An exposed phenylalanine on a helix, in a short run of aromatic and aliphatic residues, is the most distinctive feature of this site on cob(I)yrinic acid a,c-diamide adenosyltransferase from Clostridia. The binder is a helical miniprotein of 80 residues. All structures and binding changes described here come from computational prediction, with no laboratory measurement.

Target sequence: MQNGLIHIYTGEGKGKTTAAFGLAMRMSGRGRKLVWTSFLKDFDSGEFMHALPFPVERGVPVTKFWFLMTDEEKEAIRTEHRARLLGLFERAAREDLDALFLDETLGSLSVGALCEQDVLDCLKNKPEKLEVILTGRAPSQALMDAADYVSELRPLKHPYEKGVPAREGIEF

Starting binder: MSLFEEYKKLVKEFEKEMKARDIEKEDYKKVKKALKKQLKENGKPYEIDFFDAVLDPIEEGDDRYISDAALRKIIKKQER

Predicted structure:
């Protein structure tokens, strides 16, 4: 049986979530069983407006800015995010999943919405066959060391510098 | 902590969160609307003037750093 590997899509450029989503579509097209989740997100992007060929675990949308939250509000998010993270790795073992997509894990770690040791423990103890995909900016050295693939999207040129704003259906 | 230092901390936390949510500068017009709404809902109206001063240069493609002089003017206005 082939071991599942760990991927990180990172960088300051566009396309991290889009690249991960493309991989999810490819795997689903080959009959692979996968689950997608996003942390620290309100699910307002266009790809989540469609019926998808894989389940998306939505959790509680995070629409309030983190730095405006009370400590109690932050702790509620931490509790929900941790429970969902742990529950998905348990589900992966129980249902013999081929992959988990953990979108915005790195950003959630940076603000403290997820605990890094919980993520590292999940990766260490994952089912051998399970592919795991993480996205976000600025992975820690520990996560870089744990990953088998690290792909960096770099913003080499961007029309924002010429005053072009975000466009519905393209950037969100 | 002084009000000046409090506002500088808020700018840093805002920038950190934009990166954490992977929100790029092209989205900042939408972010400005949402931020103003949430500041009003959380009873922090004096911070709206501050974030206008921070966000307007960013929306036009400038660096997000607010000058100490501009920040002191905002604080002076709020102290009456």
């Amino acid at each position: 049986m082939q071991n599942g590997l760990i991927h990180i899509y990172t960088g300051e450029g566009k396309g991290k979530t889009t690249a991960a989503f493309g991989l999810a579509m490819r795997m689903s097209g080959r009959g692979r069983k996968l689950v997608w989740t996003s942390f620290l997100k309100d699910f307002d992007s266009g790809e989540f407006m469609h019926a998808l060929p894989f389940p998306v675990e939505r959790g509680v949308p995070v629409t309030k800015f983190w730095f405006l939250m009370t400590d109690e509000e932050k702790e509620a998010i931490r509790t929900e995010h941790r429970a969902r993270l742990l529950g998905l790795f348990e589900r992966a073992a129980r249902e013999d999943l081929d992959a988990l997509f953990l979108d915005e894990t790195l950003g959630s770690l940076s603000v403290g919405a997820l605990c890094e040791q919980d993520v590292l423990d999940c990766l260490k103890n994952k089912p051998e066959k399970l592919e795991v995909i993480l996205t976000g900016r600025a992975p820690s050295q520990a996560l870089m060391d744990a990953a088998d693939y690290v792909s960096e999207l770099r913003p080499l040129k961007h029309p924002y510098e010429k005053g072009v704003p975000a466009r519905e259906g393209i950037e969100f | 902590m002084s009000l000046f230092e409090e506002y500088k901390k808020l700018v840093k936390e805002f920038e950190k969160e934009m990166k954490a949510r992977d929100i790029e500068k092209e989205d900042y017009k939408k972010v400005k609307k949402a931020l103003k709404k949430q500041l009003k809902e959380n009873g922090k109206p004096y911070e709206i003037d501050f974030f206008d001063a921070v966000l307007d240069p960013i929306e036009e493609g400038d660096d997000r750093y607010i000058s100490d002089a501009a920040l002191r003017k905002i604080i002076k206005k709020q102290e009456r």

That phenylalanine is target F67, flanked by F65, W66 and L68. The binder's first two helices lie against this patch, while the loop joining them faces target K14, K16 and R137. Each step changes the parent sequence, the best design so far, and is compared with it.

## Step 1: positions 17, 21, 25 and 58

E17->V, R21->F, K25->L and I58->K together bring a large predicted loss, with no reliable bound arrangement. In the parent, binder E17 hydrogen-bonds to the backbone of target W66 and F67, and binder R21 to that of L40, V62 and K64. Valine and phenylalanine side chains cannot form such bonds, a possible cause, though the four changes cannot be separated.

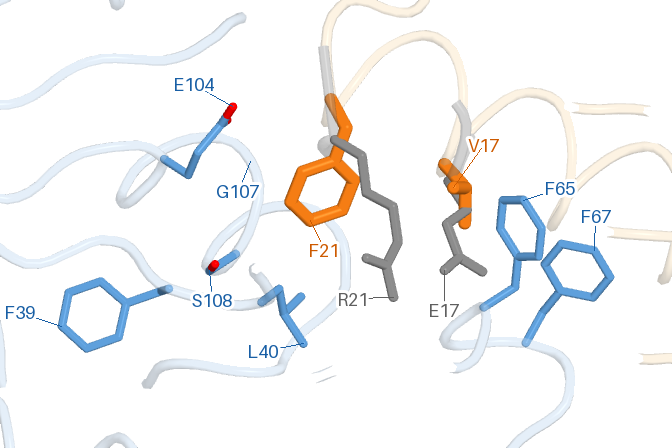
R21->F and E17->V near target L40, F65 and F67, with old side chains gray, new ones orange and target residues blue. Here and below, any dashes link polar atoms that lie close in one sampled model; the description keeps to bonds found in a majority of the models.

## Step 2: position 57

P57->V is predicted to strengthen binding and is carried forward. Neither residue makes a lasting target contact from this position in helix 3. Elsewhere, binder E24 gains a salt bridge to target R137, binder R64 pairs with target E12 while also nearing R137, and binder E13 leaves target F67. Removing a proline may regularize the helix, so the benefit is probably indirect.

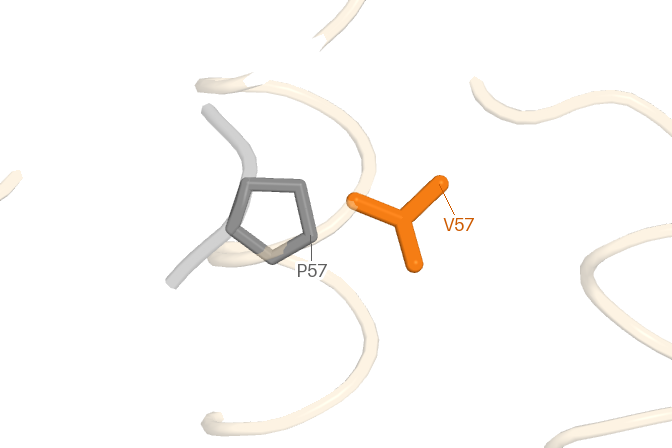
P57->V, with no target residue close enough to draw.

## Step 3: positions 17, 26, 30 and 42

With E17->L, E26->H, K30->I and N42->I, the modelled interaction gets much weaker, and the binder cannot be placed with confidence. Leucine lacks E17's hydrogen-bonding group, while histidine gives up the charge that pairs binder E26, in helix 2, with target K14. E26 also hydrogen-bonds to target H158. Any of these could matter, but none is tested alone.

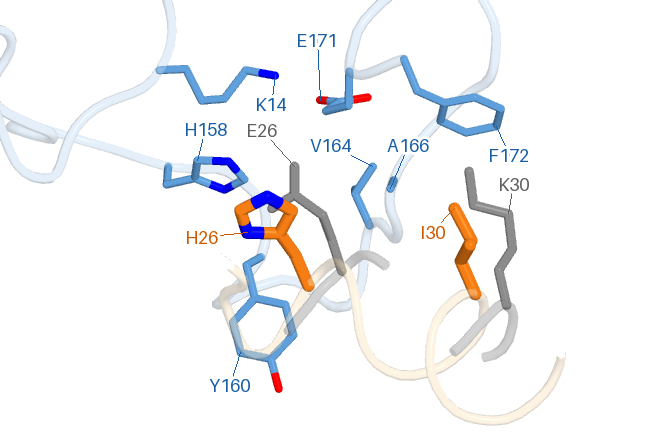
E26->H and K30->I near target K14, H158, Y160 and F172.

## Step 4: positions 14, 20, 24 and 26

F14->E, A20->E, E24->K and E26->L are predicted to weaken binding greatly, leaving the complex uncertain. Charges replace helix 1 residues that sat against target F67 and G107. Meanwhile, the acids paired with target R137 and K14 become positive and neutral, respectively. The combination probably mismatches both the nonpolar and the basic surfaces.

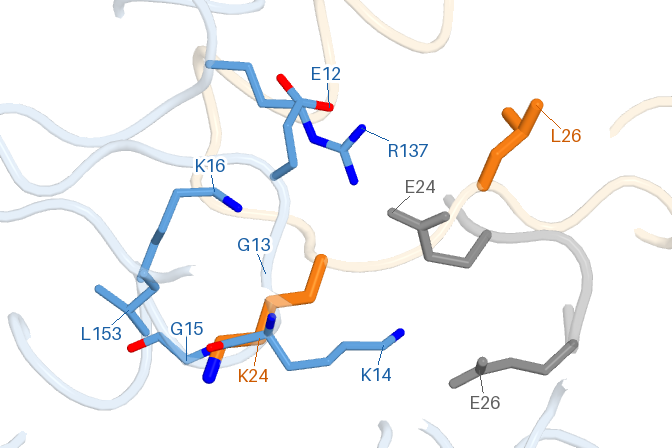
E26->L and E24->K, overlaid on the parent's pose, near target K14, K16 and R137.

## Step 5: positions 17, 21, 25 and 30

E17->D, R21->Y, K25->L and K30->W yield a predicted loss. Binder D17 keeps the backbone hydrogen bonds to target W66 and F67, and L25 still rests on target Y160. Binder Y21 loses the bond to target L40 but bonds to K41, K64 and W66, while W30 meets target F43 in place of F172. These contacts offer no clear explanation for the decline.

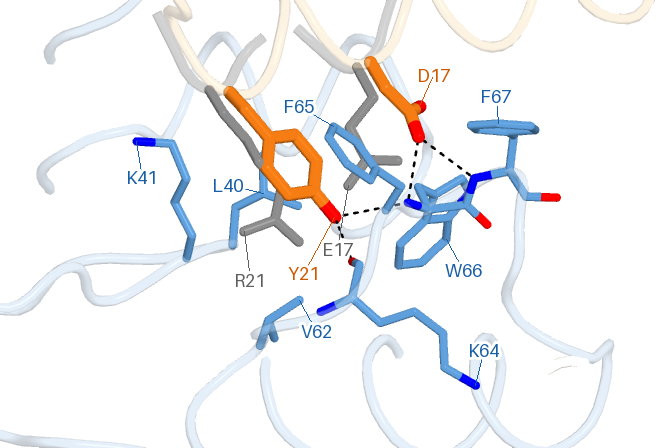
R21->Y and E17->D among target L40, K41, K64, W66 and F67.

## Step 6: position 42

N42->D leaves predicted binding about the same and is not adopted. The asparagine in helix 2 hydrogen-bonds to target K64, whereas the aspartate only grazes K64 and L68, forming no salt bridge despite its charge. The original bond therefore seems dispensable.

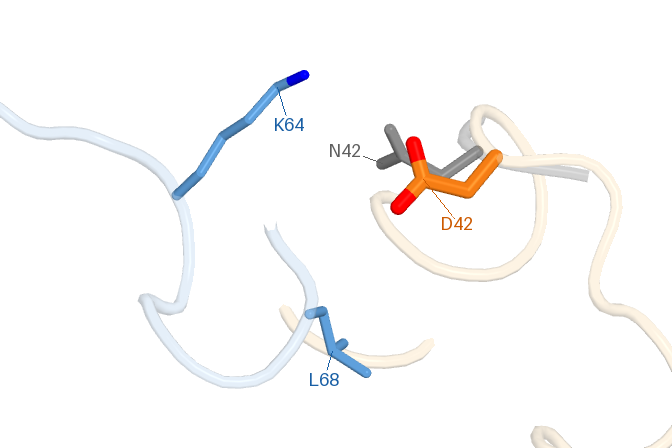
N42->D beside target K64 and L68.

## Step 7: position 35

A large predicted loss follows L35->K, and no dependable binding mode remains. Binder L35, in helix 2, lies against both target F65 and F67. Lysine would probably bury a charge between these rings, at the cost of stripping away its water. This single change marks the position as sensitive.

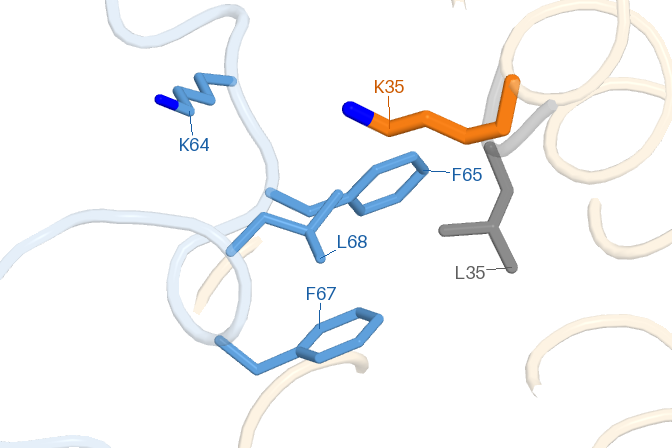
L35->K, overlaid on the parent's pose, near target F65, F67 and L68.

## Step 8: position 34

A34->V makes no appreciable difference to predicted binding, so the parent stays. Alanine and valine both touch target F65 from helix 2. There appears to be room for a slightly larger nonpolar group, but little to gain from it.

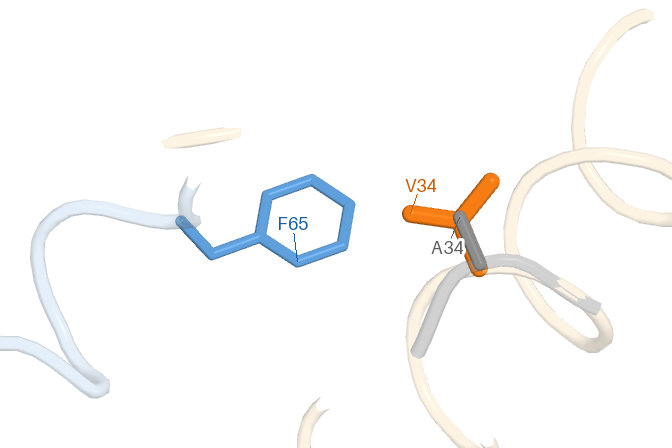
A34->V beside target F65.

## Step 9: positions 10, 14, 35 and 42

The modelled interaction becomes far weaker with L10->H, F14->R, L35->E and N42->Q, and the binder's placement is unresolved. Parent residues L10, F14 and L35 all contact target F67. Making them polar or charged likely dismantles the nonpolar pocket around that ring. This agrees with step 7, although L35->E is not isolated here.

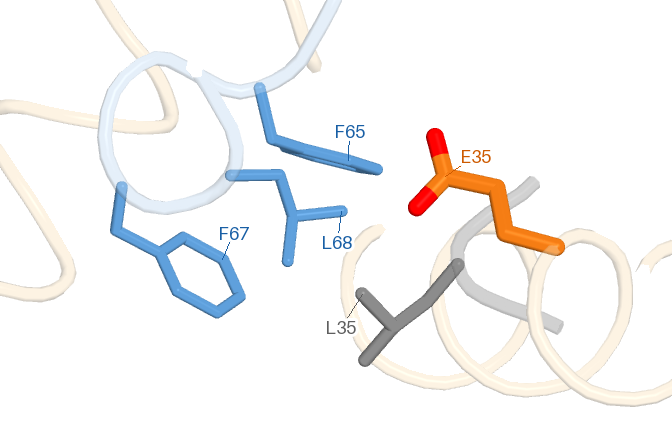
L35->E, overlaid on the parent's pose, near target F65, F67 and L68.

## Step 10: positions 10, 19, 20 and 24

L10->F, K19->Q, A20->E and E24->D produce a large predicted loss. Binder F10 reaches target L68 as well as F67, Q19 makes a backbone hydrogen bond to target R137, and D24 pairs with target K14 and R137. Binder E20 bonds to target S110, whereas alanine nestled against G107. Binder K16 and R21 lose their bonds to the backbone of target S110 and K64, respectively. Crowding at position 20 is one possibility, but the contacts do not account for so large a drop.

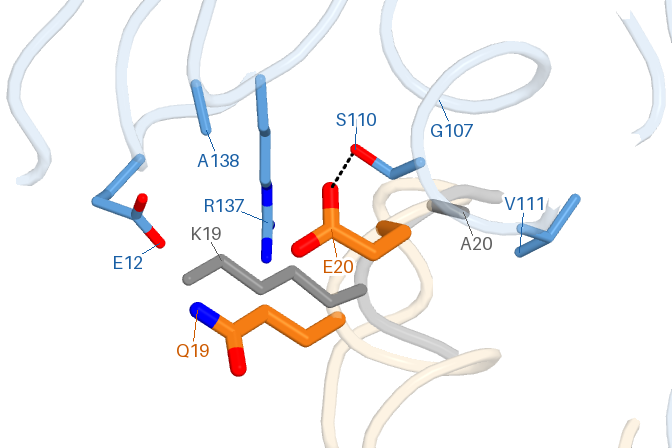
A20->E and K19->Q near target G107, S110 and R137.

## Step 11: positions 17, 21, 27 and 38

E17->P, R21->Y, D27->W and Q38->Y are predicted to weaken binding sharply, with no trustworthy complex. Proline removes E17's side-chain hydrogen bonds and may kink helix 1. In helix 2, tyrosine replaces binder Q38, which bonds to the backbone of target T63 and F65. Either could unseat the binder, as could the other bulky additions.

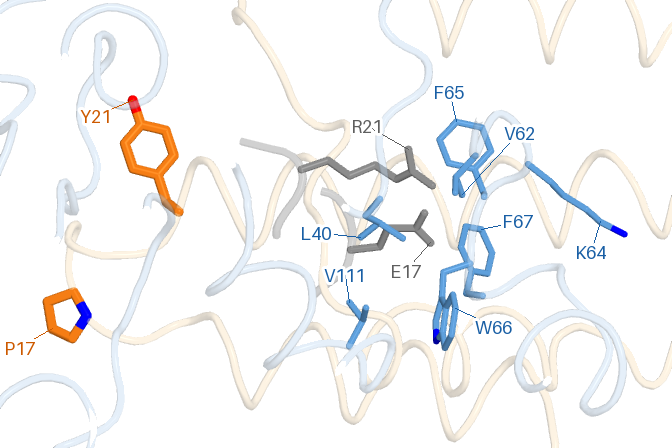
R21->Y and E17->P, overlaid on the parent's pose, near target L40, F65, W66 and F67.

## Step 12: positions 13, 42, 59 and 75

E13->G, N42->L, E59->A and I75->V give a predicted gain, and all four enter the parent sequence. Binder L42 trades the hydrogen bond to target K64 for nonpolar contact with L68. Binder positions 13 and 59 remain marginal to the interface, and 75 stays outside it. Binder K19 gains a backbone bond to target R137, while binder R21 loses its bond to target K64 and binder R64 its pairing with target E12. Extending the nonpolar patch is a plausible reason, but L42 cannot be credited alone.

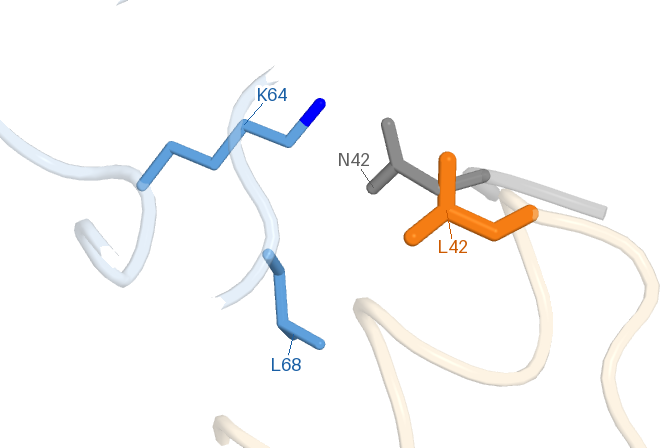
N42->L beside target K64 and L68.

## Step 13: position 10

L10->D makes the modelled interaction much weaker, and its geometry becomes uncertain. The leucine in helix 1 covers part of target F67. Aspartate is shorter and charged, so it probably leaves the ring poorly covered and may also destabilize the helix.

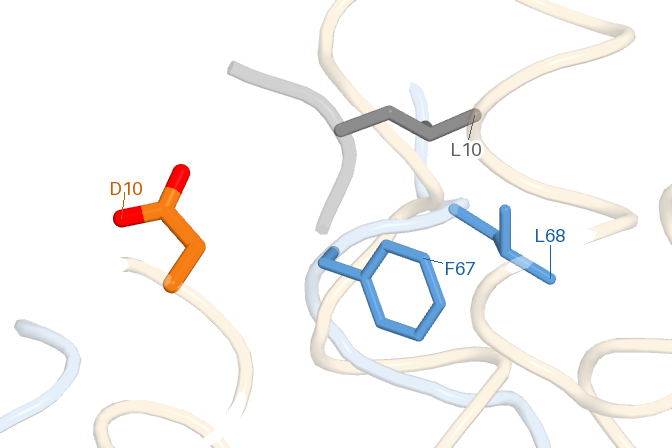
L10->D, overlaid on the parent's pose, near target F67 and L68.

## Step 14: position 64

Predicted binding is essentially unchanged by R64->K, which is not kept. Either side chain on this binder loop puts a positive charge near target R137, so any repulsion presumably persists. Binder K19 loses its backbone bond to R137 without evident cost.

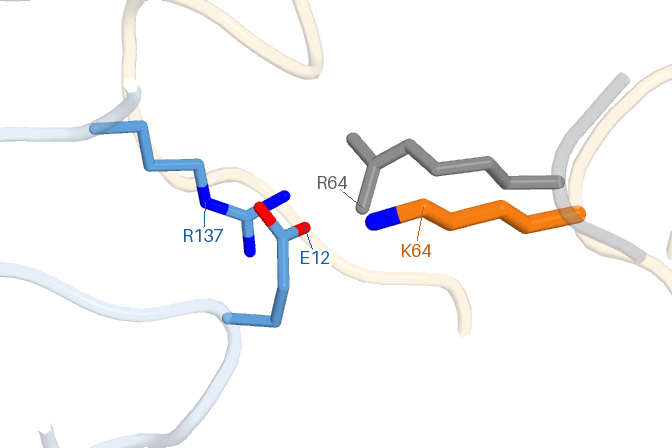
R64->K near target E12 and R137.

## Step 15: position 14

F14->K results in a large predicted loss, without a credible docked structure. Binder F14 sits against target F67, one helical turn from L10. Like the glutamate and arginine tried here in combinations, lysine probably fails to supply the nonpolar surface this pocket needs.

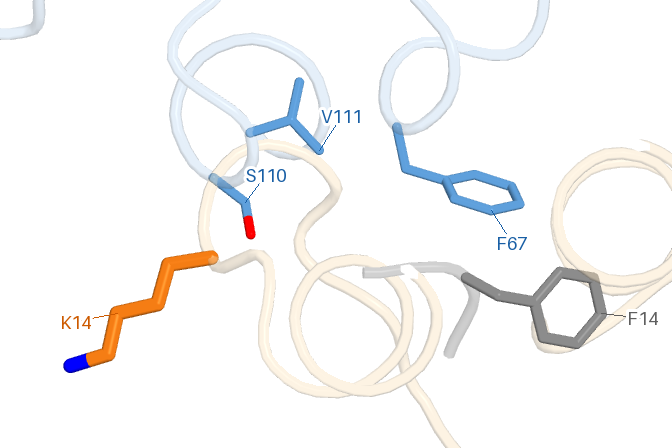
F14->K, overlaid on the parent's pose, near target F67, S110 and V111.

## Step 16: position 22

D22->W is predicted to weaken binding. The loop aspartate forms salt bridges with target K16 and R137, whereas tryptophan finds no stable contact. Binder M18 and K19 also lose their packing against target F65 and R137, respectively. This basic spot seems to suit a small acid better than a large neutral ring.

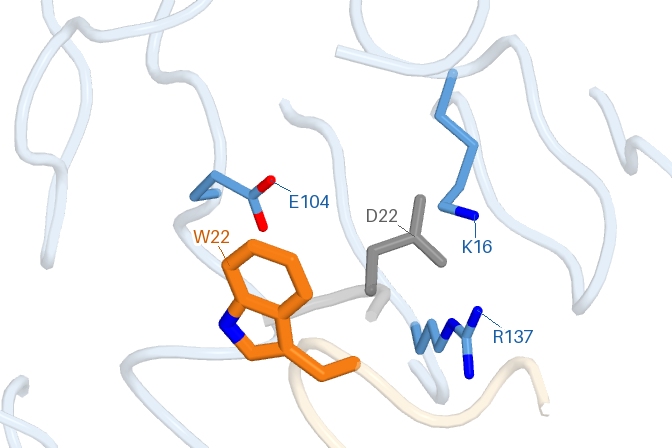
D22->W near target K16, E104 and R137.

## Step 17: positions 16, 19, 38 and 59

For K16->P, K19->S, Q38->V and A59->F, the modelled interaction is far weaker and no convincing pose emerges. Proline cannot reproduce binder K16's bond to the backbone of target S110 and may distort helix 1. Valine likewise lacks binder Q38's bonds to target T63 and F65. Their individual contributions are unknown.

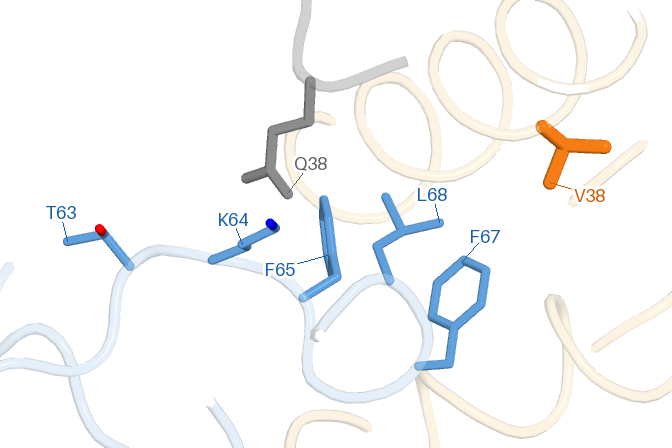
Q38->V, overlaid on the parent's pose, near target T63, K64 and F65.

## The resulting design

The best design is that of step 12, carrying E13->G, N42->L, P57->V, E59->A and I75->V. Its interface is modelled with confidence, and it is predicted to bind far more strongly than the starting binder.

Final binder: MSLFEEYKKLVKGFEKEMKARDIEKEDYKKVKKALKKQLKELGKPYEIDFFDAVLDVIAEGDDRYISDAALRKIVKKQER

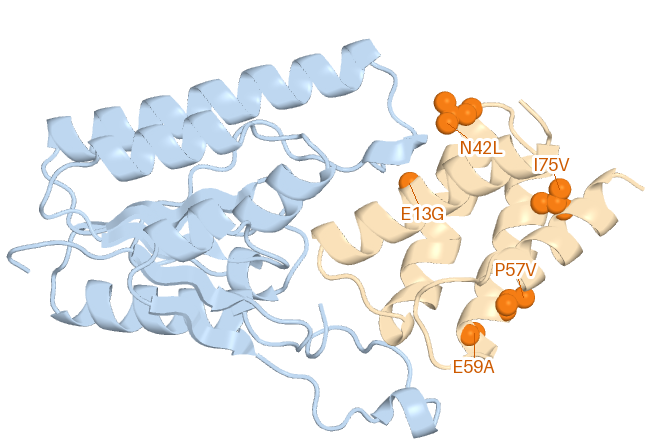
The final complex, with the target pale blue, the binder pale orange and side chains differing from the start as orange spheres.

## What the target wants

The predictions favor a nonpolar pocket around target F65 and F67. Binder L10, F14 and L35 are its best-supported positions, since a charge at any one brings a large predicted loss. Binder M18, V31 and F51 complete the pocket, position 34 accepts alanine or valine, and L39 and L42 cover target L68.

At the target's basic patch, the predictions favor acids: most directly binder D22, facing K16 and R137, and less certainly E24 and E26, facing R137 and K14. They are also consistent with keeping hydrogen-bonding side chains at binder 16, 17 and 38 to meet the target backbone, and a small residue at 20, though these positions are only changed in groups.

The things to avoid are charge in the aromatic pocket, a bulky neutral residue in place of D22 and, probably, proline within the helices. Extra contacts alone do not ensure a predicted gain, and a residue away from the interface, such as binder V57, can provide one.